The starting design was a 92-residue minibinder that lay with its first strand against the target, a bacterial FeS cluster biogenesis domain-containing protein.

Target sequence: MDTTTTTPASATSPAPQSTPPVAVRLTEAAVRQVKEVIKAQGFEGYFFSIRVVPAGCSGLGYDLNLVKETKAGDTVWEQDGVKLATDGMSSQYLGGTEIDYVSAITGAGFKFNNPNAKSSCGCGTSFTT

Starting binder sequence: DDYFSKDYKKFLRMIYDMDGNMTAILEYEKDGLKIKLIYEEDKYSSELEIEFYKNGEYLYEEYFPLNYNPFDMDLYLKIGKRAFRRFKKRYQ

Predicted structure:
């Protein structure tokens, strides 16, 4: 007489990918777009690099790049099969940022929702330290 | 079509500011030849310029009137690839 039924073997995801993440995430649409570029152009294994850089007079902007290798000190993580990277300075400004991709008749491109970015721009001076 | 990532150095930068203005910069470089595609868009206009370099020195540029055309990544890449092939043929 069997008193218990055996338990099925558990299947667990592989080990965690990275250090604590920069709180930056891509929407499903952004992930899809990055994957399409990687696949179409043969960038398997590359990192999608997200950096904050000077833009305009004294504001900040977003620099998106595909890089083969990261540098020492970069923060590296993965989301839905996309390898991601940023540098130490950029990670301080990117907290809570969501990156979306929009495709419309009027244009297509990445969109950024950054709660740290204030819209108090006067003459192109806005997101300064 | 061909992929161009094999031995080409390339760079794509997209910069968005607070007013919704956008700049895209795409560079291809191989064997001392480089092109730089500069797309700029603001509230009123858009334009595309292609700069041509040899061994780090500027040679000339081409201007594409794209006023009122929305940014299109696939077209942007295609223009760059076509321009680089023409440039390479001239200086091979």

Along that strand, binder K10 rested on target F43, R13 on target D63 and M14 on target F110. Binder Y16 lay against target F110 and F112 and hydrogen-bonded to the F110 backbone. In the binder's loops, M18 met target A117 and P70 met target T106.

All structures and binding outcomes here were computed, and none was tested by experiment. Each design was made from the parent, the best binder up to that point, and its mutations were carried forward only if it ranked higher. Mutations always refer to the binder.

The first design carried Y16E, which replaced the tyrosine lying against target F110 and F112 with an acid. The change was predicted to hurt binding. The variant could not be placed reliably on the target. Glutamate probably suited this aromatic patch poorly, since it brought a charge and lacked the ring and reach of tyrosine.

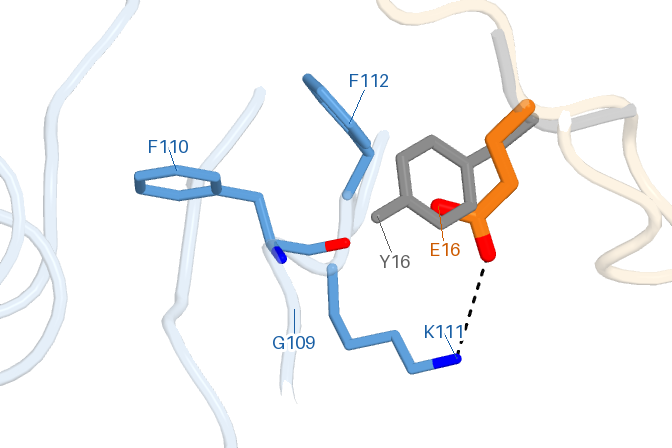
Y16E is shown with the old side chain in gray, the new one in orange, and target G109, F110, K111 and F112 in blue. Throughout, dashed lines are the polar contacts of just the one model drawn; some don't hold up in repeat predictions, and the text doesn't count them.

M14K and Y16S together altered the strand residues that contacted target F110. The pair appeared detrimental to predicted binding. No dependable binding mode emerged. A loss of nonpolar cover over target F110 was a plausible cause, although the two effects could not be separated.

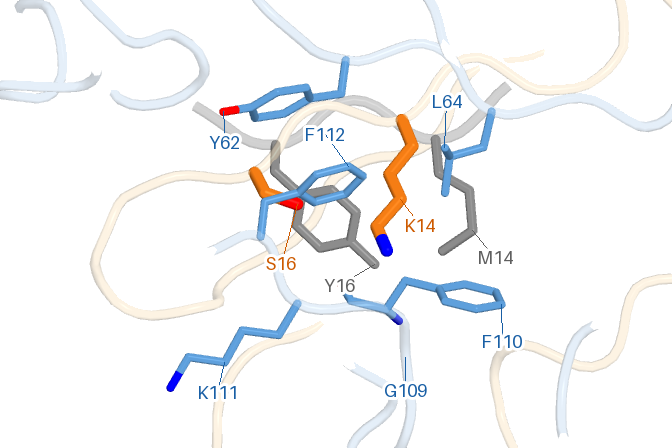
M14K and Y16S are shown with target Y62, L64, F110 and F112.

R13M removed the charge from the strand residue beside target D63. According to the structural model, it decreased binding to the target. The position of the binder became uncertain. Methionine is long and flexible like arginine, so the result suggested that the guanidinium group mattered next to the aspartate.

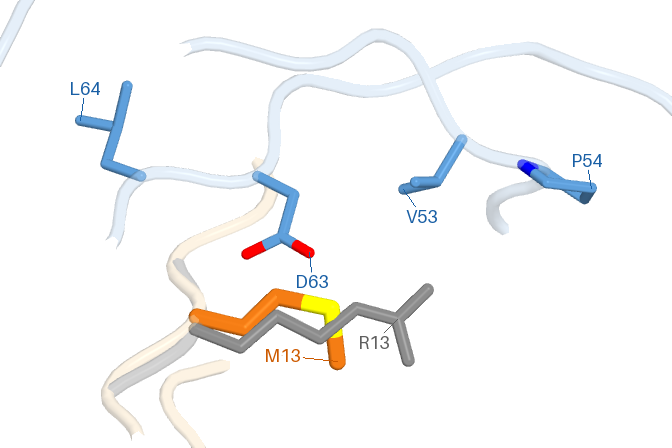
R13M is overlaid on the parent's pose, with target V53, P54, D63 and L64.

K10V shortened the side chain resting on target F43, while R13F put a ring in place of the arginine at target D63. The double change was predicted to hurt binding. New contacts could not be assigned. The loss of arginine may have sufficed, as with R13M, leaving the effect of valine unknown.

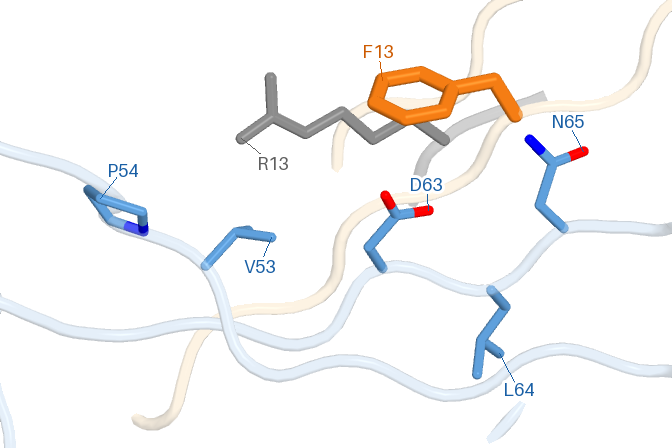
R13F is shown beside target V53, D63, L64 and N65.

R13Y replaced the same partner of target D63, and was combined with Y16F at the aromatic patch of target F110 and F112. In the prediction, this combination appeared detrimental to binding. The complex was poorly defined. Phenylalanine kept the ring but lacked the hydroxyl for a hydrogen bond to the target backbone; that may have added to the cost of losing arginine, but was not tested alone.

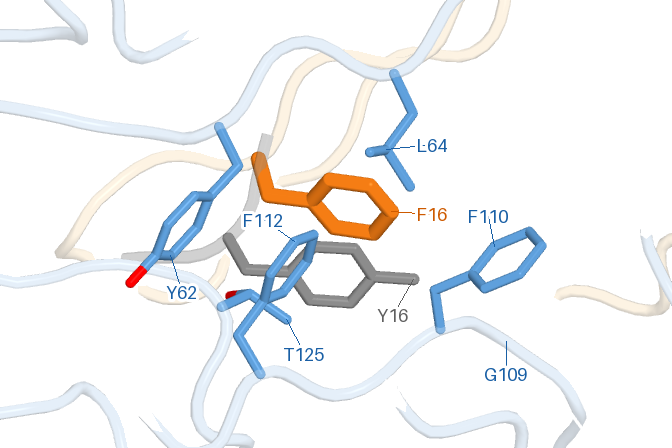
Y16F is shown among target Y62, L64, F110 and F112.

I15D introduced an acid at a strand position that only grazed target Y62. According to the structural model, the mutation decreased binding. No trustworthy arrangement of the chains was found. Aspartate favors strands much less than isoleucine does, so it may have unsettled the segment that presented binder M14 and Y16.

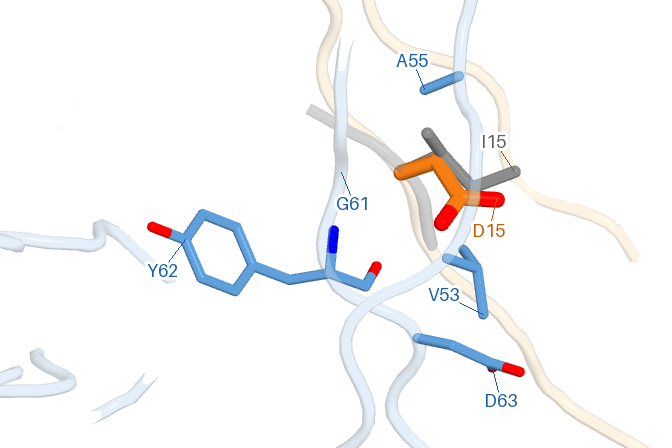
I15D is overlaid on the parent's pose, with target G61, Y62 and D63.

Y3Q changed a first-helix residue in light contact with target A40 and Q41, and R13I changed the arginine at target D63. These changes were expected to hurt binding. The binder had no well-defined placement. The shared loss of arginine again offered a simple explanation, and nothing separate could be concluded about Y3Q.

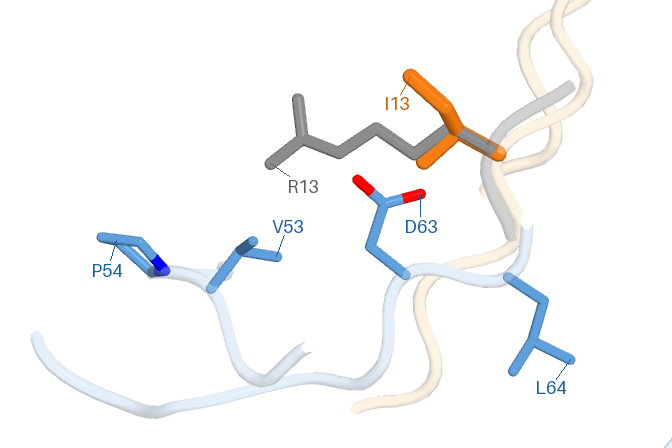
R13I is overlaid on the parent's pose, with target V53, P54, D63 and L64.

L12H exchanged a strand leucine that brushed target L64 and N65 for a more polar ring. It appeared detrimental to modelled binding. The resulting interface was too uncertain to describe, and the leucine's slight contacts did not explain the loss. A nonpolar side chain here may have helped to seat the strand.

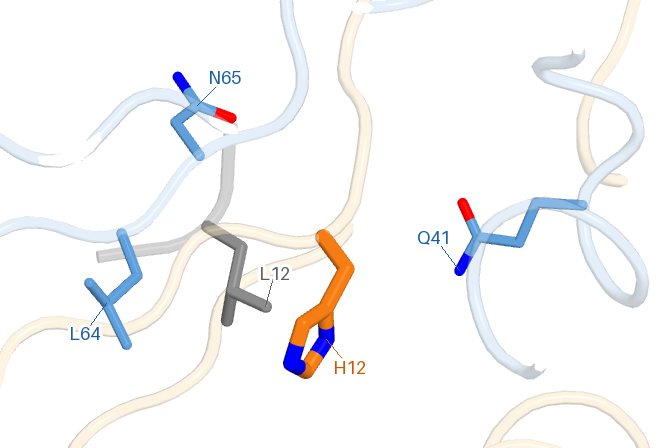
L12H is shown with target Q41, L64 and N65.

F71S placed a small polar residue in a binder loop, where phenylalanine had skimmed target G107 and A108. According to the structural model, it left binding essentially unaffected, and it was not kept. Serine lay against target A108 and hydrogen-bonded to its backbone, and the binder shifted. The new bond may simply have been worth little at a loop where water could compete for it.

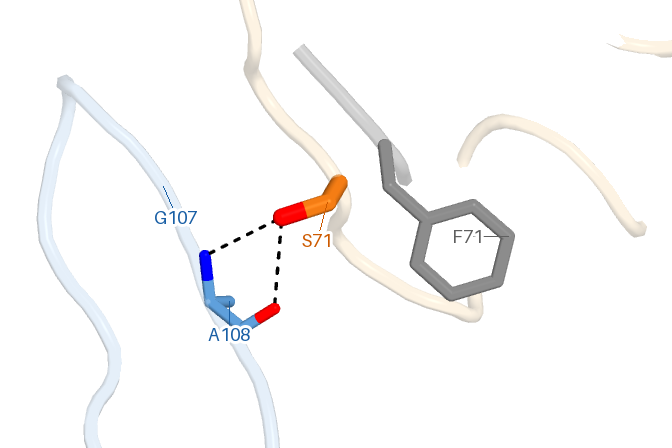
F71S is shown next to target G107 and A108.

K10M and R13F replaced the basic residues contacting target F43 and D63, respectively. The paired change was predicted to hurt binding. It yielded no reliable complex. Methionine can pack well against an aromatic ring, but like valine at position 10, it was seen only alongside the loss of R13 and could not be judged separately.

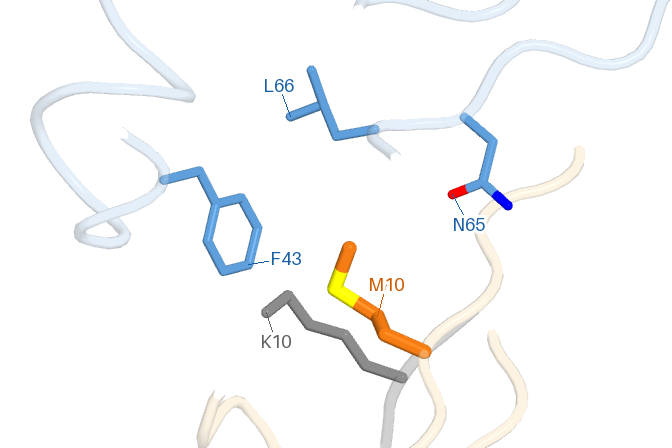
K10M is shown with target F43, N65 and L66.

M14R put a long, positively charged side chain where methionine had contacted target F110. It appeared inconsequential for predicted binding, so the parent was retained. The binder shifted, and the backbone of R14 hydrogen-bonded to that of target L64. Binder K9 and K10 gained backbone hydrogen bonds to target Q41, and binder F11 met target V37. These contacts may have offset the lost packing on target F110.

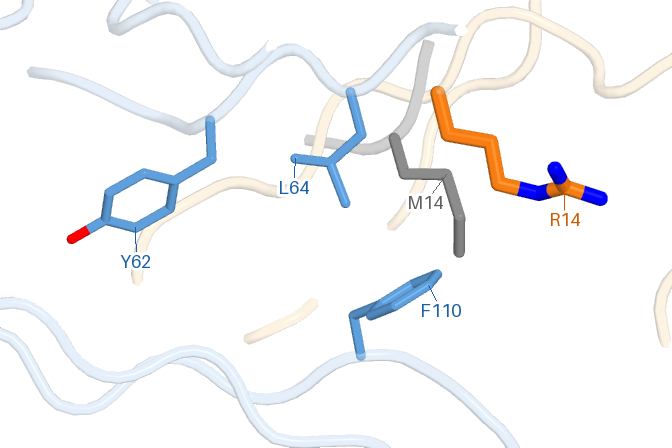
M14R is shown with target Y62, L64 and F110.

R13L was combined with I15V, changing the residue beside target D63 and the one at the edge of target Y62. According to the structural model, the pair decreased binding. Its contacts remained unresolved. Valine is a conservative, strand-favoring substitute for isoleucine, which made the missing arginine the likelier cause.

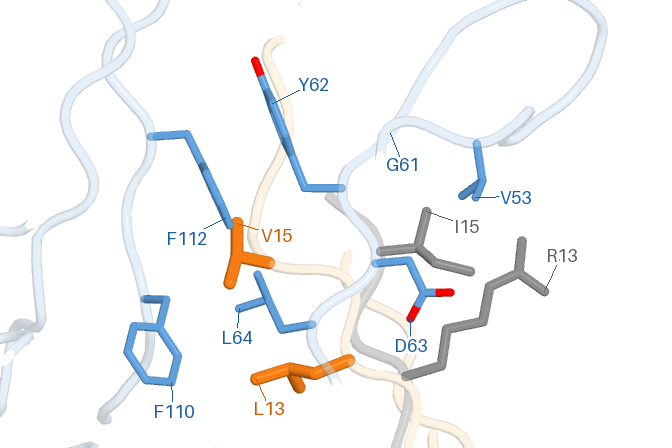
R13L and I15V are overlaid on the parent's pose, with target V53, Y62, D63 and L64.

F71E introduced an acid at the loop position near target G107 and A108. The change was computed to be neutral for binding and was not carried forward. Glutamate made only glancing contact with target A108. Together with F71S, this suggested that the phenylalanine contributed little to the interface.

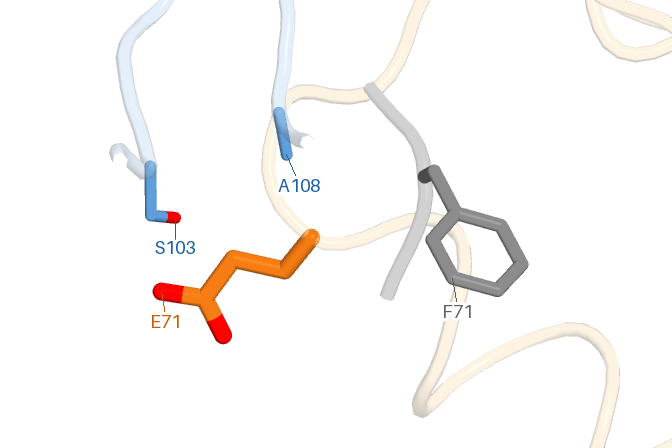
F71E is shown near target S103 and A108, with the parent overlaid on the new pose.

M14Q replaced the methionine on target F110 with a polar residue of similar length. It appeared inconsequential for predicted binding, and the parent stayed the same. The variant could not be positioned with confidence, however, so no contacts explained the tie, and it was weak evidence that glutamine fitted the site.

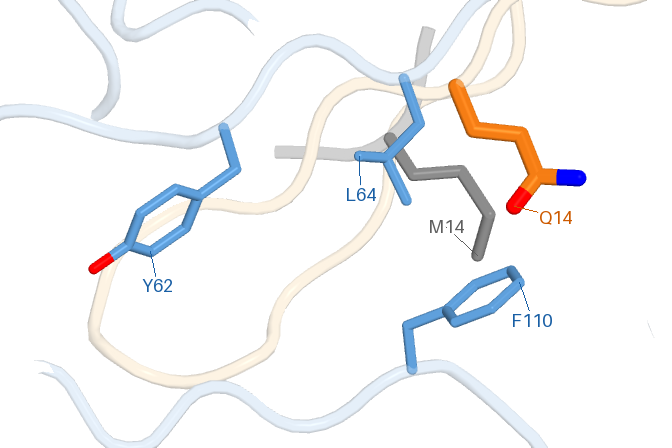
M14Q is shown with target Y62, L64 and F110.

M14D put a short acid at the same position facing target F110. According to the structural model, it decreased binding to the target. No clear binding mode was obtained. Because arginine and glutamine had ranked about level with methionine, polarity alone was an unlikely cause. A negative charge held close to the backbone, or the low strand propensity of aspartate, fitted better.

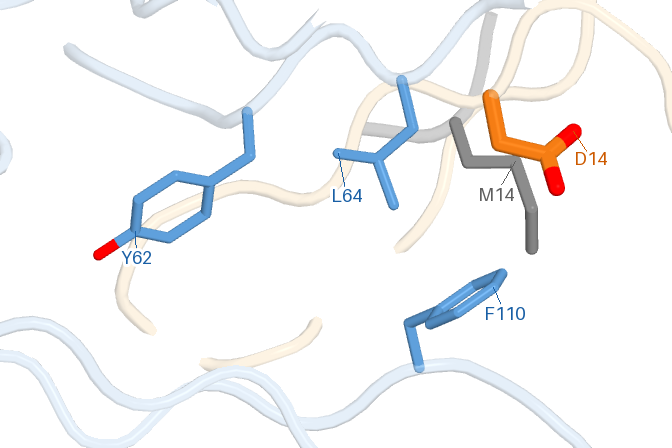
M14D is shown with target Y62, L64 and F110.

L77F enlarged a residue in the binder's second helix that had only just reached target Q41. The change was predicted to help binding greatly, and this design became the parent. F77 packed against target V37 and Q41, while binder K81 gained a hydrogen bond to target Q41 and binder M18 gained contact with target F127. The ring probably filled space against the target helix that leucine had left open, giving the binder an anchor outside its first strand.

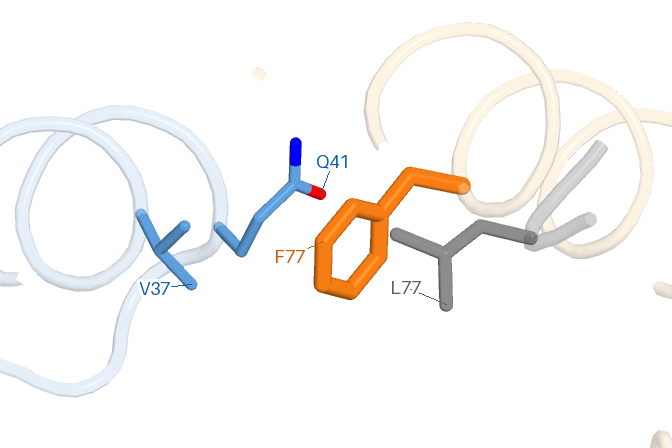
L77F is shown with target V37 and Q41.

Y8M and M14L were then made together. Binder Y8 lay in a loop with no persistent target contact, whereas M14 in this parent touched target F110 and shared a backbone hydrogen bond with target L64. The pair appeared beneficial to predicted binding, and both mutations were carried forward. L14 preserved the methionine's interactions, and M8 likewise had no lasting contact, so the contacts did not account for the gain. The less flexible leucine may have covered target F110 at a lower entropic cost, but neither mutation was tested alone.

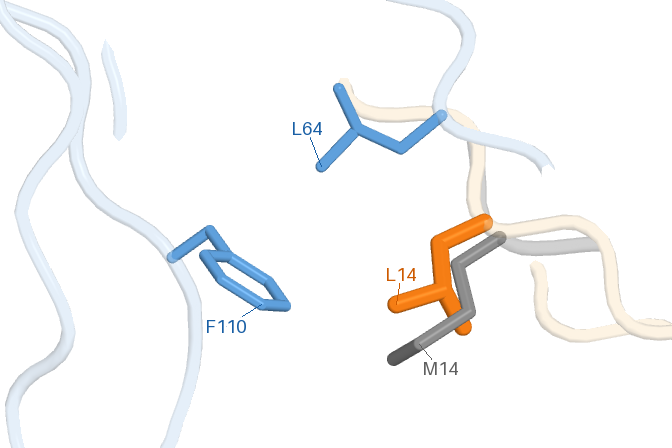
M14L is shown with target L64 and F110.

F11N replaced a strand phenylalanine that lay loosely near target F43 and N65. According to the structural model, it increased binding to the target, and the design became the parent. N11 hydrogen-bonded to target N65, and the neighboring binder L12 now packed against target L66. A small amide apparently matched the target asparagine better than a bulky ring did, and may have let this end of the strand settle closer.

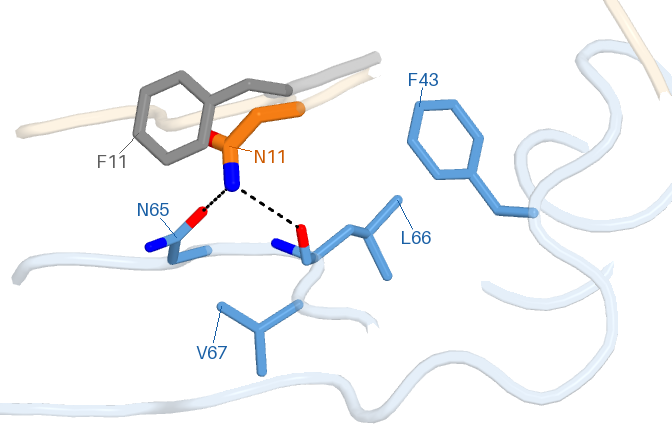
F11N is shown with target F43, N65, L66 and V67.

M18E introduced a charge in the loop after the first strand, where methionine by now rested on target L60 and Y62. The change was predicted to be neutral for binding and was not kept. Glutamate only brushed target G59, L60 and S119. That the packing could be lost without evident cost suggested that this position was peripheral.

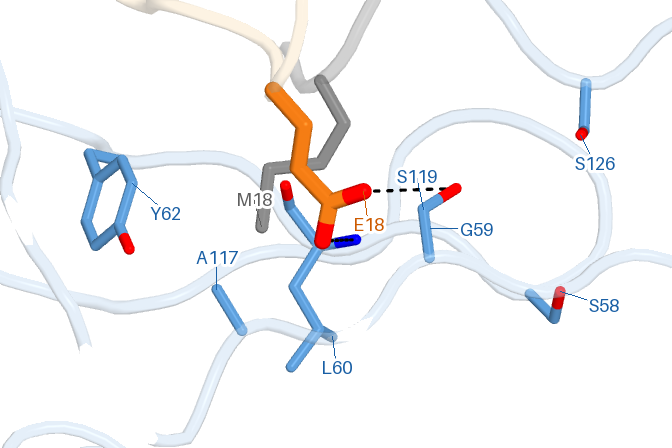
M18E is shown with target G59, L60, Y62 and S119.

The best design overall carried Y8M, F11N, M14L and L77F. It ranked far above the starting design in predicted binding, and its interface was modelled with confidence.

Final binder sequence: DDYFSKDMKKNLRLIYDMDGNMTAILEYEKDGLKIKLIYEEDKYSSELEIEFYKNGEYLYEEYFPLNYNPFDMDLYFKIGKRAFRRFKKRYQ

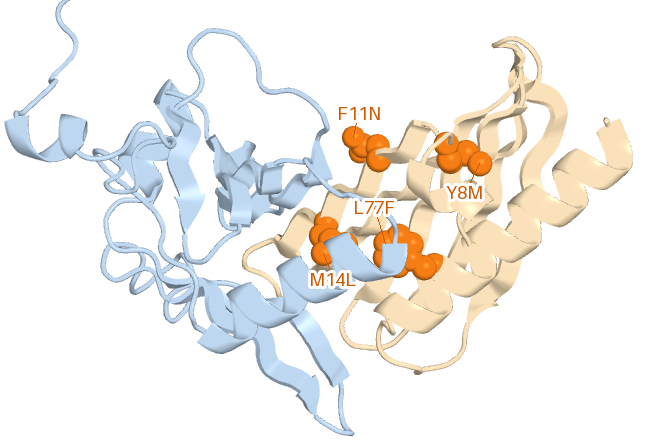
The final complex is shown with the target in pale blue, the binder in pale orange and the side chains that differ from the start as orange spheres.

Overall, the predictions favored a binder that paired a strand with the target's own, through backbone hydrogen bonds from binder L12, L14 and Y16 to target L66, L64 and Y62, respectively. The side chains at these binder positions formed a largely nonpolar face: leucine at 12 against target L66, a residue such as leucine at 14 against target F110, and tyrosine at 16 against target L64, F110 and F112, with a hydrogen bond to the F110 backbone. On the other face, the predictions favored matched polar groups, with asparagine at 11 bonding to target N65 and arginine at 13 forming a salt bridge with target D63. Beyond the strand, the largest predicted gain came from an aromatic ring at binder position 77, which in the final complex lay against target V37, Q41 and F43, with binder K81 bonding to target Q41 nearby.

Binder loop positions 18 and 71 tolerated the polar residues tried, without benefit. The predictions disfavored every design that replaced R13 or Y16, as well as histidine at 12, aspartate at 14 or 15, and glutamate at 16. They pointed toward keeping the pairing strand nonpolar where it met the target's leucines and aromatic rings, and using polar side chains where the target offered a complementary partner.